The site on this mRNA interferase poses a mixed chemical problem. Its strands set charged side chains among threonines and leucines, while its loops offer mostly small side chains, a proline and exposed backbone. A binder, here a nanobody, has to cover the nonpolar surface without leaving buried polar groups unpaired.

Target sequence: MRRGEIWTVDLNPVRGSEADKRERPAVIVSGDGRNKASERTGRGVLTVVPLTSDVTRVLDFQVLVAATPRNGLAVDSKARAEQIRAVDVGRLGRRLGTLTPQEAAALDEALLVHLALV

Starting nanobody: QVQLVESGGALVQPGGSLRLSCAASGFTSNDAIMSWYRQAPGKEREWVAAIIVRSGSTSYEDSVKGRFTISRDDARNTVYLQMNSLKPEDTAVYYCARVDSYDDVTSYYWGQGTQVTVSS

Modelled complex:
């Protein structure tokens, strides 16, 4: 698990409900020291930014991410920095791919905008 | 009922060629990516190639680039992996995988695998 990777995340309130599993793609944005510790122990919290296929309007705190085989998205998506959230490591499903450096940099800027750090 | 079925695995000599097929049935959406993975004995499963169903865009793992070609037949809903210039290191069970997106929900499916052996 590394910053900039796209993973599926189980957003179902009740874990283990396989019939109602609602995994959504999200970008890992927590630091790699935290990511490696959680992966190694199977316990802990990561920070992610959700992706959505609703790309009709992309705001300045959001990033359009085109679907590519390397990032593993089936459809063009947008990263919603305003929906940054903590998730238990146990909610991560499968790695889909990774952002390019350019996409990761755009997401970093979107986070700074959203958090009023610029 | 959705299903992925691989076929075409065989024993071949180094330098030979082989074409794998992955027949997909029961899938109703083109919002998907289809991939080939492989797993050698005692090793982790590794990504080999992928194709985006809607756009036809492809990508390959570096060690197979120029030797392997992924393609899709829309009419038969079948994905192929043409493997040329095969090496002993290509020996593995080859798996077809599919990742669907619907209403922002991601589903992923695996086939059962087909054995490829490259040996003199």
């Amino acid at each position: 698990m590394r910053r900039g990777e796209i993973w599926t995340v189980d957003l179902n309130p009740v874990r283990g409900s396989e019939a109602d599993k609602r995994e959504r793609p999200a970008v890992i944005v927590s630091g790699d020291g935290r990511n490696k510790a959680s992966e190694r122990t199977g316990r802990g919290v990561l920070t992610v930014v959700p992706l959505t296929s609703d790309v009709t309007r992309v705001l300045d705190f959001q990033v359009l991410v085109a679907a590519t085989p390397r990032n593993g998205l089936a459809v063009d998506s947008k990263a919603r920095a305003e929906q940054i959230r903590a998730v238990d490591v146990g909610r991560l499903g499968r790695r889909l791919g990774t952002l390019t450096p350019q996409e990761a940099a755009a997401l970093d800027e979107a986070l700074l905008v959203h958090l009023a750090l610029v | 009922q959705v299903q992925l079925v691989e076929s075409g695995g065989a024993l071949v000599q180094p330098g030979g060629s082989l074409r794998l097929s992955c027949a997909a049935s029961g899938f109703t959406s083109n919002d998907a990516i289809m991939s080939w993975y492989r797993q050698a004995p005692g090793k982790e499963r590794e990504w080999v190639a992928a194709i985006i169903v809607r756009s036809g865009s492809t990508s390959y793992e570096d060690s197979v680039k120029g030797r392997f070609t992924i393609s899709r037949d829309d009419a038969r809903n079948t994905v192929y992996l043409q493997m040329n210039s095969l090496k002993p290191e290509d020996t593995a069970v080859y798996y077809c995988a599919r990742v669907d997106s619907y209403d922002d929900v991601t589903s992923y499916y695996w086939g059962q695998g087909t054995q490829v052996t490259v040996s003199s």

All structures and effects on binding are computational predictions, not measurements. Residues are numbered sequentially along each chain, not by an antibody scheme. Each trial mutates the best design so far, called the template, and is compared with it.

## Trial 1: positions 33 and 108

Ile33Leu/Tyr108Phe, in CDR1 and CDR3, is expected to enhance affinity. Leu33 settles against the target's Pro69 and Gly72, which isoleucine only grazes. Phe108 keeps the contact with target Arg94 but gives up tyrosine's contact with Thr8 and hydrogen bond to Glu23. This trial cannot divide the credit, and both mutations enter the template.

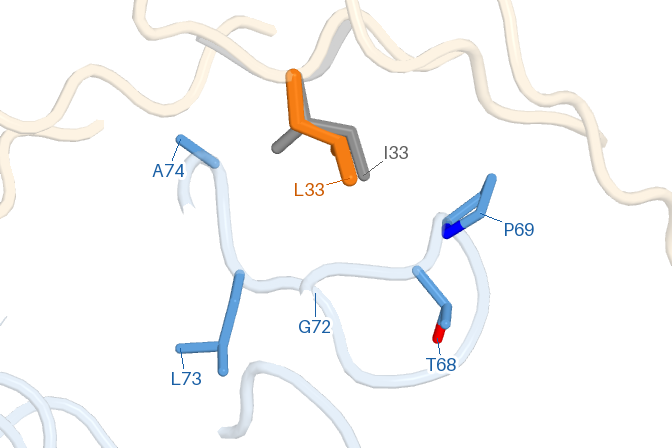
Ile33Leu near target Pro69, Gly72 and Ala74, with the old side chain gray, the new one orange and target residues blue. Each close-up shows one of several predicted models, with close polar atoms joined by dashes; a bond that most other predictions lack is treated as absent in the text.

## Trial 2: position 52

Ile52Val, in CDR2, is expected to enhance affinity greatly and is carried forward. Valine meets the same target residues, Ala67, Thr68 and Pro69. Elsewhere, binder Ala32 gains a backbone hydrogen bond with target Ala74, and Phe108 reaches target Thr8 and Leu96, while binder Ser57 and Val99 loosen from Pro69 and Leu96, respectively. One carbon fewer may let the whole nanobody seat better.

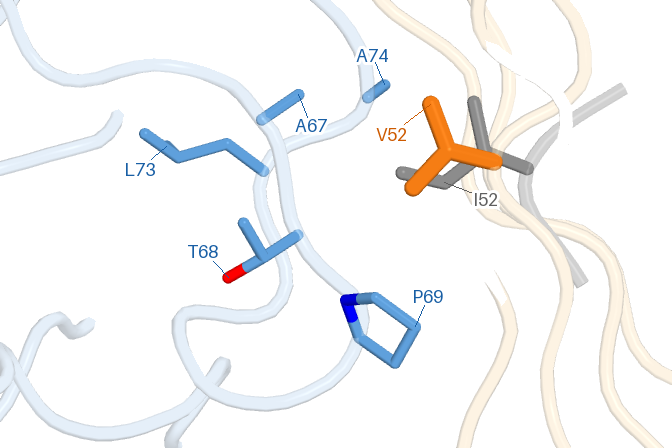
Ile52Val beside target Ala67, Thr68 and Pro69.

## Trial 3: position 108

Restoring the hydroxyl with Phe108Tyr is expected to reduce affinity. Phenylalanine touches target Thr8, Arg94 and Leu96, whereas tyrosine retains only Arg94. In this template, the partly nonpolar patch seems to suit a ring with no polar tip to accommodate. Phe108 stays.

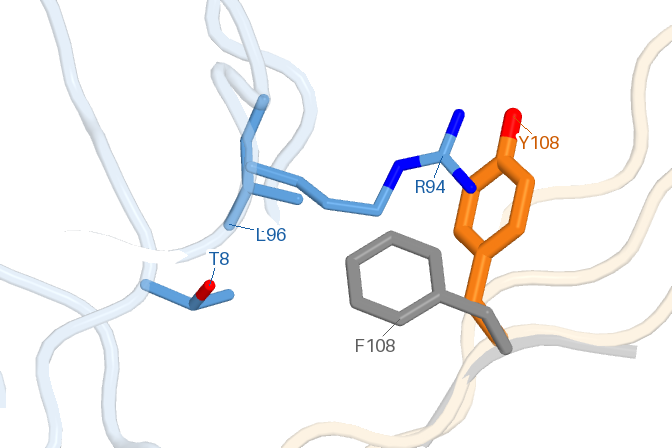
Phe108Tyr with target Thr8, Arg94 and Leu96.

## Trial 4: position 99

The CDR3 mutation Val99Ser is expected to reduce affinity and is dropped. Both side chains only brush target Ala74 and Leu96. With serine, however, binder Phe108 loses target Thr8 and Leu96, although binder Asp104 gains a salt bridge to Arg24. Valine may act indirectly by helping to position the aromatic ring.

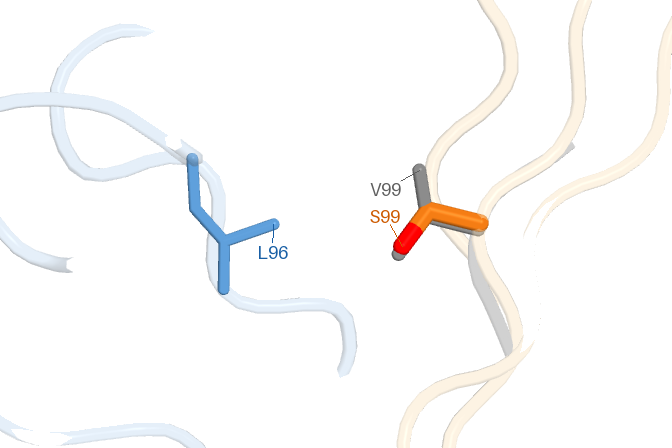
Val99Ser near target Leu96.

## Trial 5: position 33

A large reduction in affinity is expected from Leu33Tyr. Leucine rests against target Gly72, but the tyrosine variant cannot be placed reliably, so its contacts are unknown. The ring may be too bulky for a spot so close to the target backbone. Leu33 is retained.

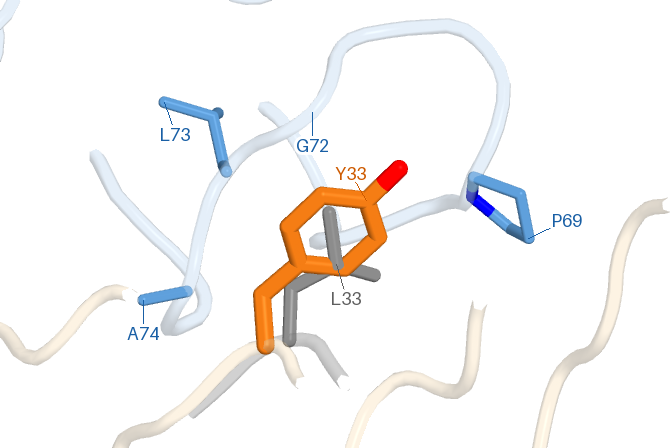
Leu33Tyr with target Pro69, Gly72, Leu73 and Ala74.

## Trial 6: position 50

Ala50Tyr, in CDR2, is expected to reduce affinity sharply. Alanine's methyl group lies against target Pro69, and the variant yields no trustworthy binding geometry. Crowding of the proline is a plausible cause, though only an inference. The template keeps alanine.

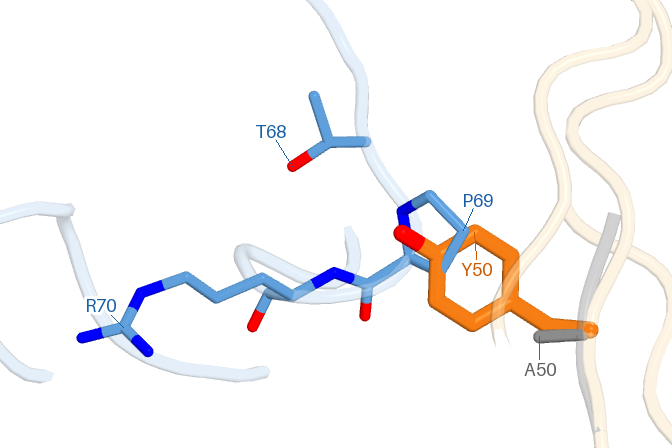
Ala50Tyr laid onto the earlier design's pose, beside target Thr68, Pro69 and Arg70.

## Trial 7: position 32

Ala32Val, in CDR1, is expected to leave affinity about the same. The hydrogen bond to target Ala74 joins two backbones and survives the swap. Binder Val99 and Thr106 gain contact with target Leu96, while Phe108 loses Thr8 and Leu96, and binder Asp103 loses its backbone hydrogen bond to target Arg24. These shifts may cancel, and Ala32 stays.

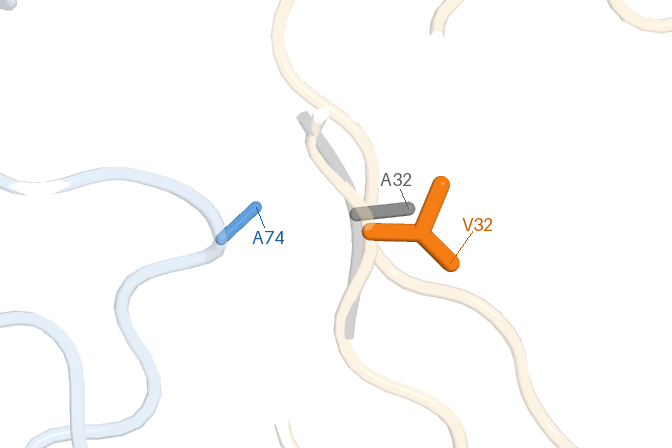
Ala32Val next to target Ala74.

## Trial 8: position 104

Asp104Tyr, in CDR3, is expected to reduce affinity greatly and is set aside. Aspartate sits against target Thr52 and hydrogen-bonds to Thr52, Ser53 and the Ser53 backbone. Tyrosine touches Ser53 and Asp54 but makes none of these bonds, and binder Asp103 loses its bond to target Arg24. This cluster of donors appears to favor a compact acceptor.

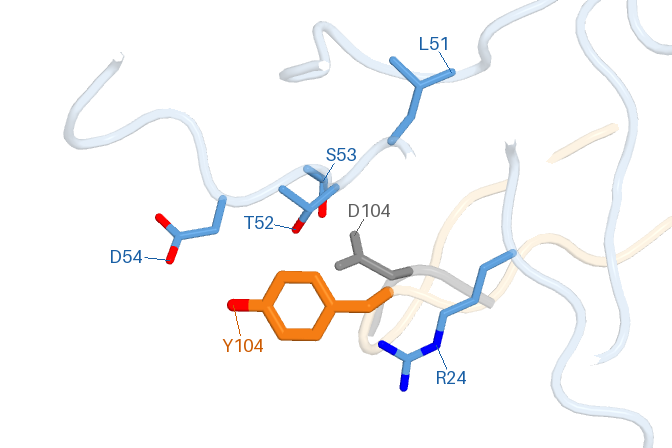
Asp104Tyr among target Arg24, Thr52, Ser53 and Asp54.

## Trial 9: position 104

The amide substitution Asp104Asn is expected to reduce affinity. Asparagine preserves the hydrogen bonds to target Thr52 and Ser53, but the snug contact with Thr52 goes, as does the bond from binder Asp103 to target Arg24. A charged carboxylate may accept stronger hydrogen bonds and better complement the nearby arginine. Aspartate remains.

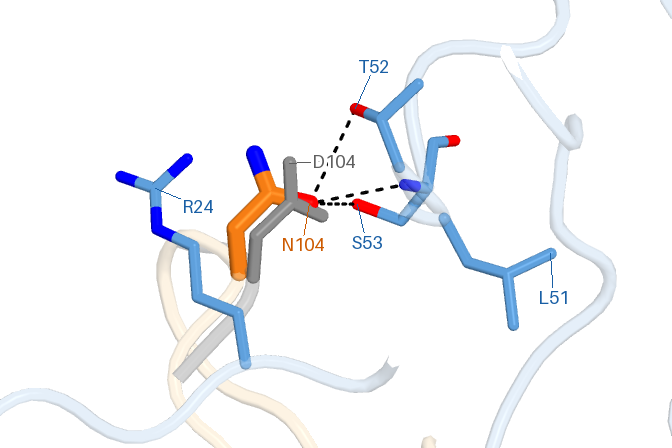
Asp104Asn with target Arg24, Thr52 and Ser53.

## Trial 10: position 52

Val52His is expected to reduce affinity by a wide margin. Histidine keeps valine's target contacts, adds Ala74 and hydrogen-bonds to the Leu73 backbone, while binder Ser101 reaches target Val75. Yet binder Ala32 and Asp103 lose their backbone hydrogen bonds, and Phe108 loses target Thr8. As with isoleucine, the larger residue may disturb seating elsewhere. Val52 stays.

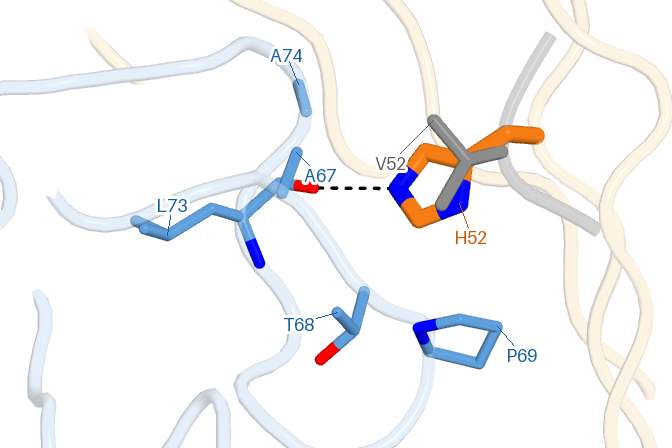
Val52His beside target Ala67, Thr68, Pro69, Leu73 and Ala74.

## Trial 11: position 104

With Asp104Pro, a steep reduction in affinity is expected. Proline cannot replace aspartate's hydrogen bonds and finds no lasting target contact. Binder Tyr102 picks up target Pro25, Leu51 and Thr52, but the backbone bonds of binder Ala32 and Asp103 disappear, suggesting that the rigid ring also reshapes the loop. The mutation is discarded.

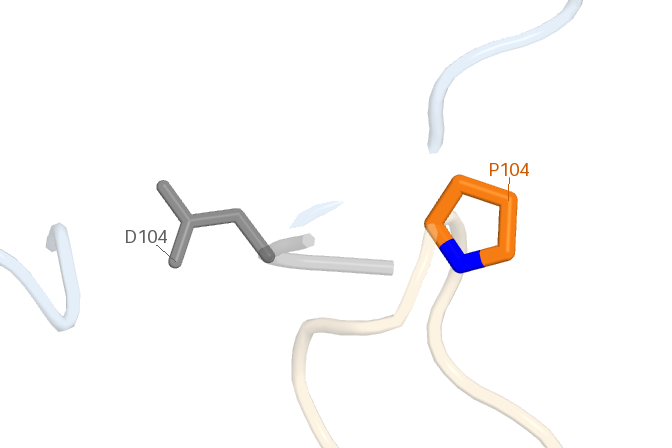
Asp104Pro, with the old binder laid onto the new pose.

## Trial 12: position 106

Thr106Leu, in CDR3, is expected to enhance affinity. The backbone hydrogen bond with target Glu23 persists, while the side chain trades target Thr8 for Pro25 and Leu96. Longer and wholly nonpolar, leucine probably covers these two hydrophobic strand residues better than threonine can. It joins the template.

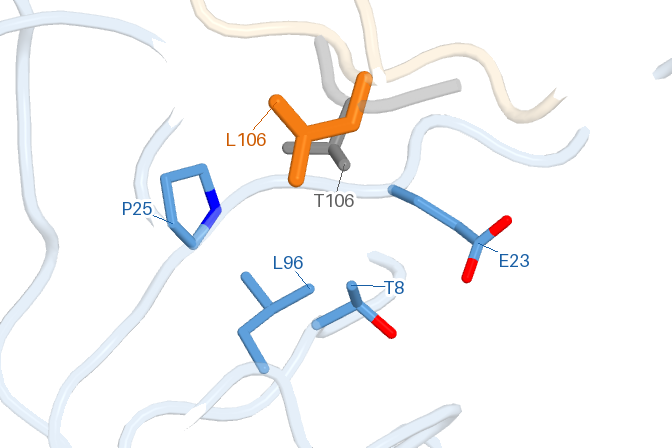
Thr106Leu among target Thr8, Glu23, Pro25 and Leu96.

## Trial 13: position 51

Little change in affinity is expected from Ile51Val, in CDR2. Isoleucine has no persistent contact with the target, and valine merely skims its Pro69, consistent with a side chain that contributes little to the interface. Ile51 is kept.

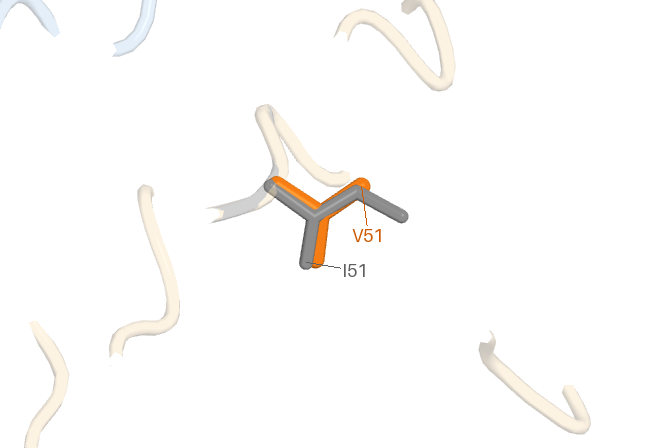
Ile51Val, with no target residue close enough to be drawn.

## Trial 14: position 57

Ser57Glu, in CDR2, is expected to leave affinity essentially unchanged and is not adopted. Glutamate lies along target Thr68 and Pro69, which serine scarcely reaches. It gains no salt bridge, so the cost of partly shielding its charge from water may offset the added contact.

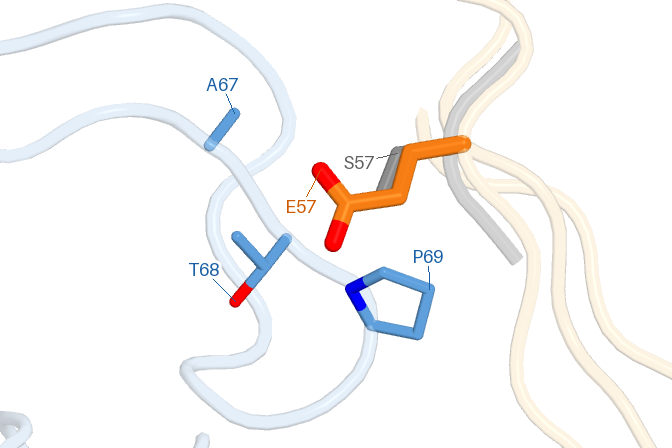
Ser57Glu alongside target Ala67, Thr68 and Pro69.

## Trial 15: position 55

Affinity is expected to hold roughly steady with Ser55Asn, also in CDR2. Asparagine turns serine's faint contact with target Ala67 into a hydrogen bond to its backbone, and binder Leu33 regains target Pro69. The new bond may simply replace one to water. The template keeps Ser55.

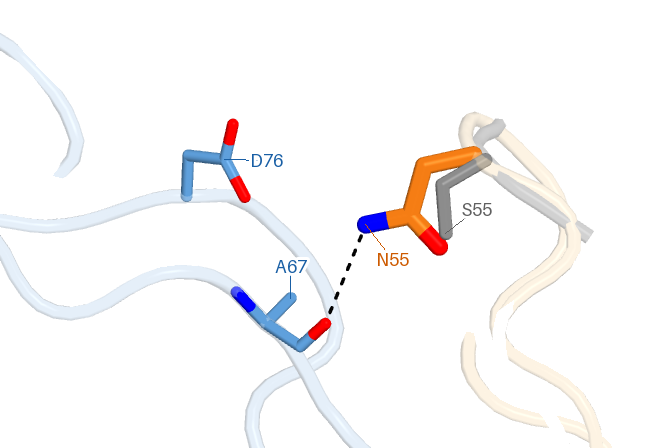
Ser55Asn near target Ala67 and Asp76.

## Trial 16: position 58

Thr58His, in CDR2, is expected to enhance affinity and is carried forward. Either residue makes only glancing contact with target Pro69, and binder Val52 loses its contact with that proline. The contacts do not explain this gain.

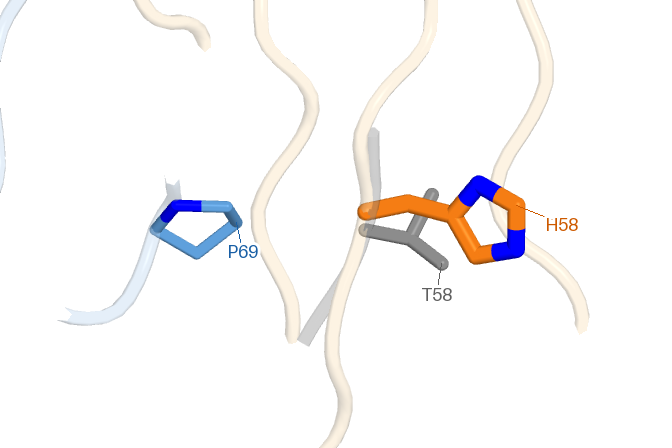
Thr58His near target Pro69.

## What the target wants

The best design comes from trial 16 and carries Ile33Leu/Ile52Val/Thr58His/Thr106Leu/Tyr108Phe. Its predicted affinity is far higher than that of the start, and its interface is modelled with confidence.

Final nanobody: QVQLVESGGALVQPGGSLRLSCAASGFTSNDALMSWYRQAPGKEREWVAAIVVRSGSHSYEDSVKGRFTISRDDARNTVYLQMNSLKPEDTAVYYCARVDSYDDVLSFYWGQGTQVTVSS

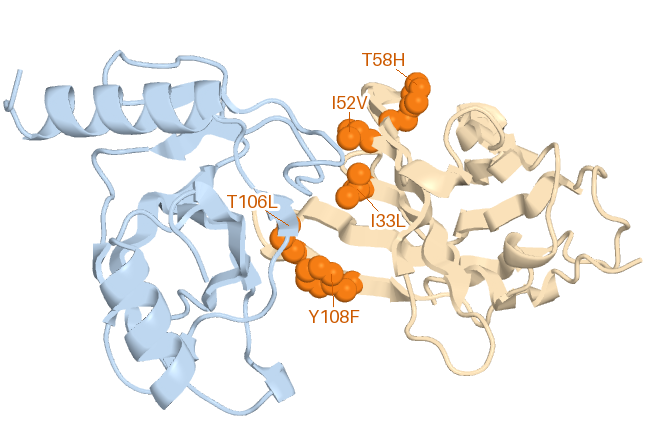
The final complex, with the target pale blue, the binder pale orange and side chains that differ from the start as orange spheres.

In CDR3, the predictions favor a polar anchor together with hydrophobic cover for the target's strands. Asp104 supplies a compact carboxylate for target Thr52 and Ser53, Leu106 an aliphatic chain for Pro25 and Leu96, and Phe108 a plain aromatic ring for Thr8, Arg94 and Leu96. Binder Val105 lies against target Arg22 and Arg24.

Against the target loop from Ala67 to Val75, they favor small to medium nonpolar side chains: the binder's Leu33, Ala50 and Val52. Histidine is preferred to threonine at binder position 58, for no evident reason. Backbone hydrogen bonds from binder Ala32, Asp103 and Leu106 to target Ala74, Arg24 and Glu23, respectively, appear worth preserving.

The predictions disfavor tyrosine at binder positions 33, 50 and 108, residues larger than valine at 52, serine at 99, and every tested replacement of Asp104. Extra contacts at 55 and 57 bring no clear predicted benefit, so a new contact is best judged by how the rest of the interface responds.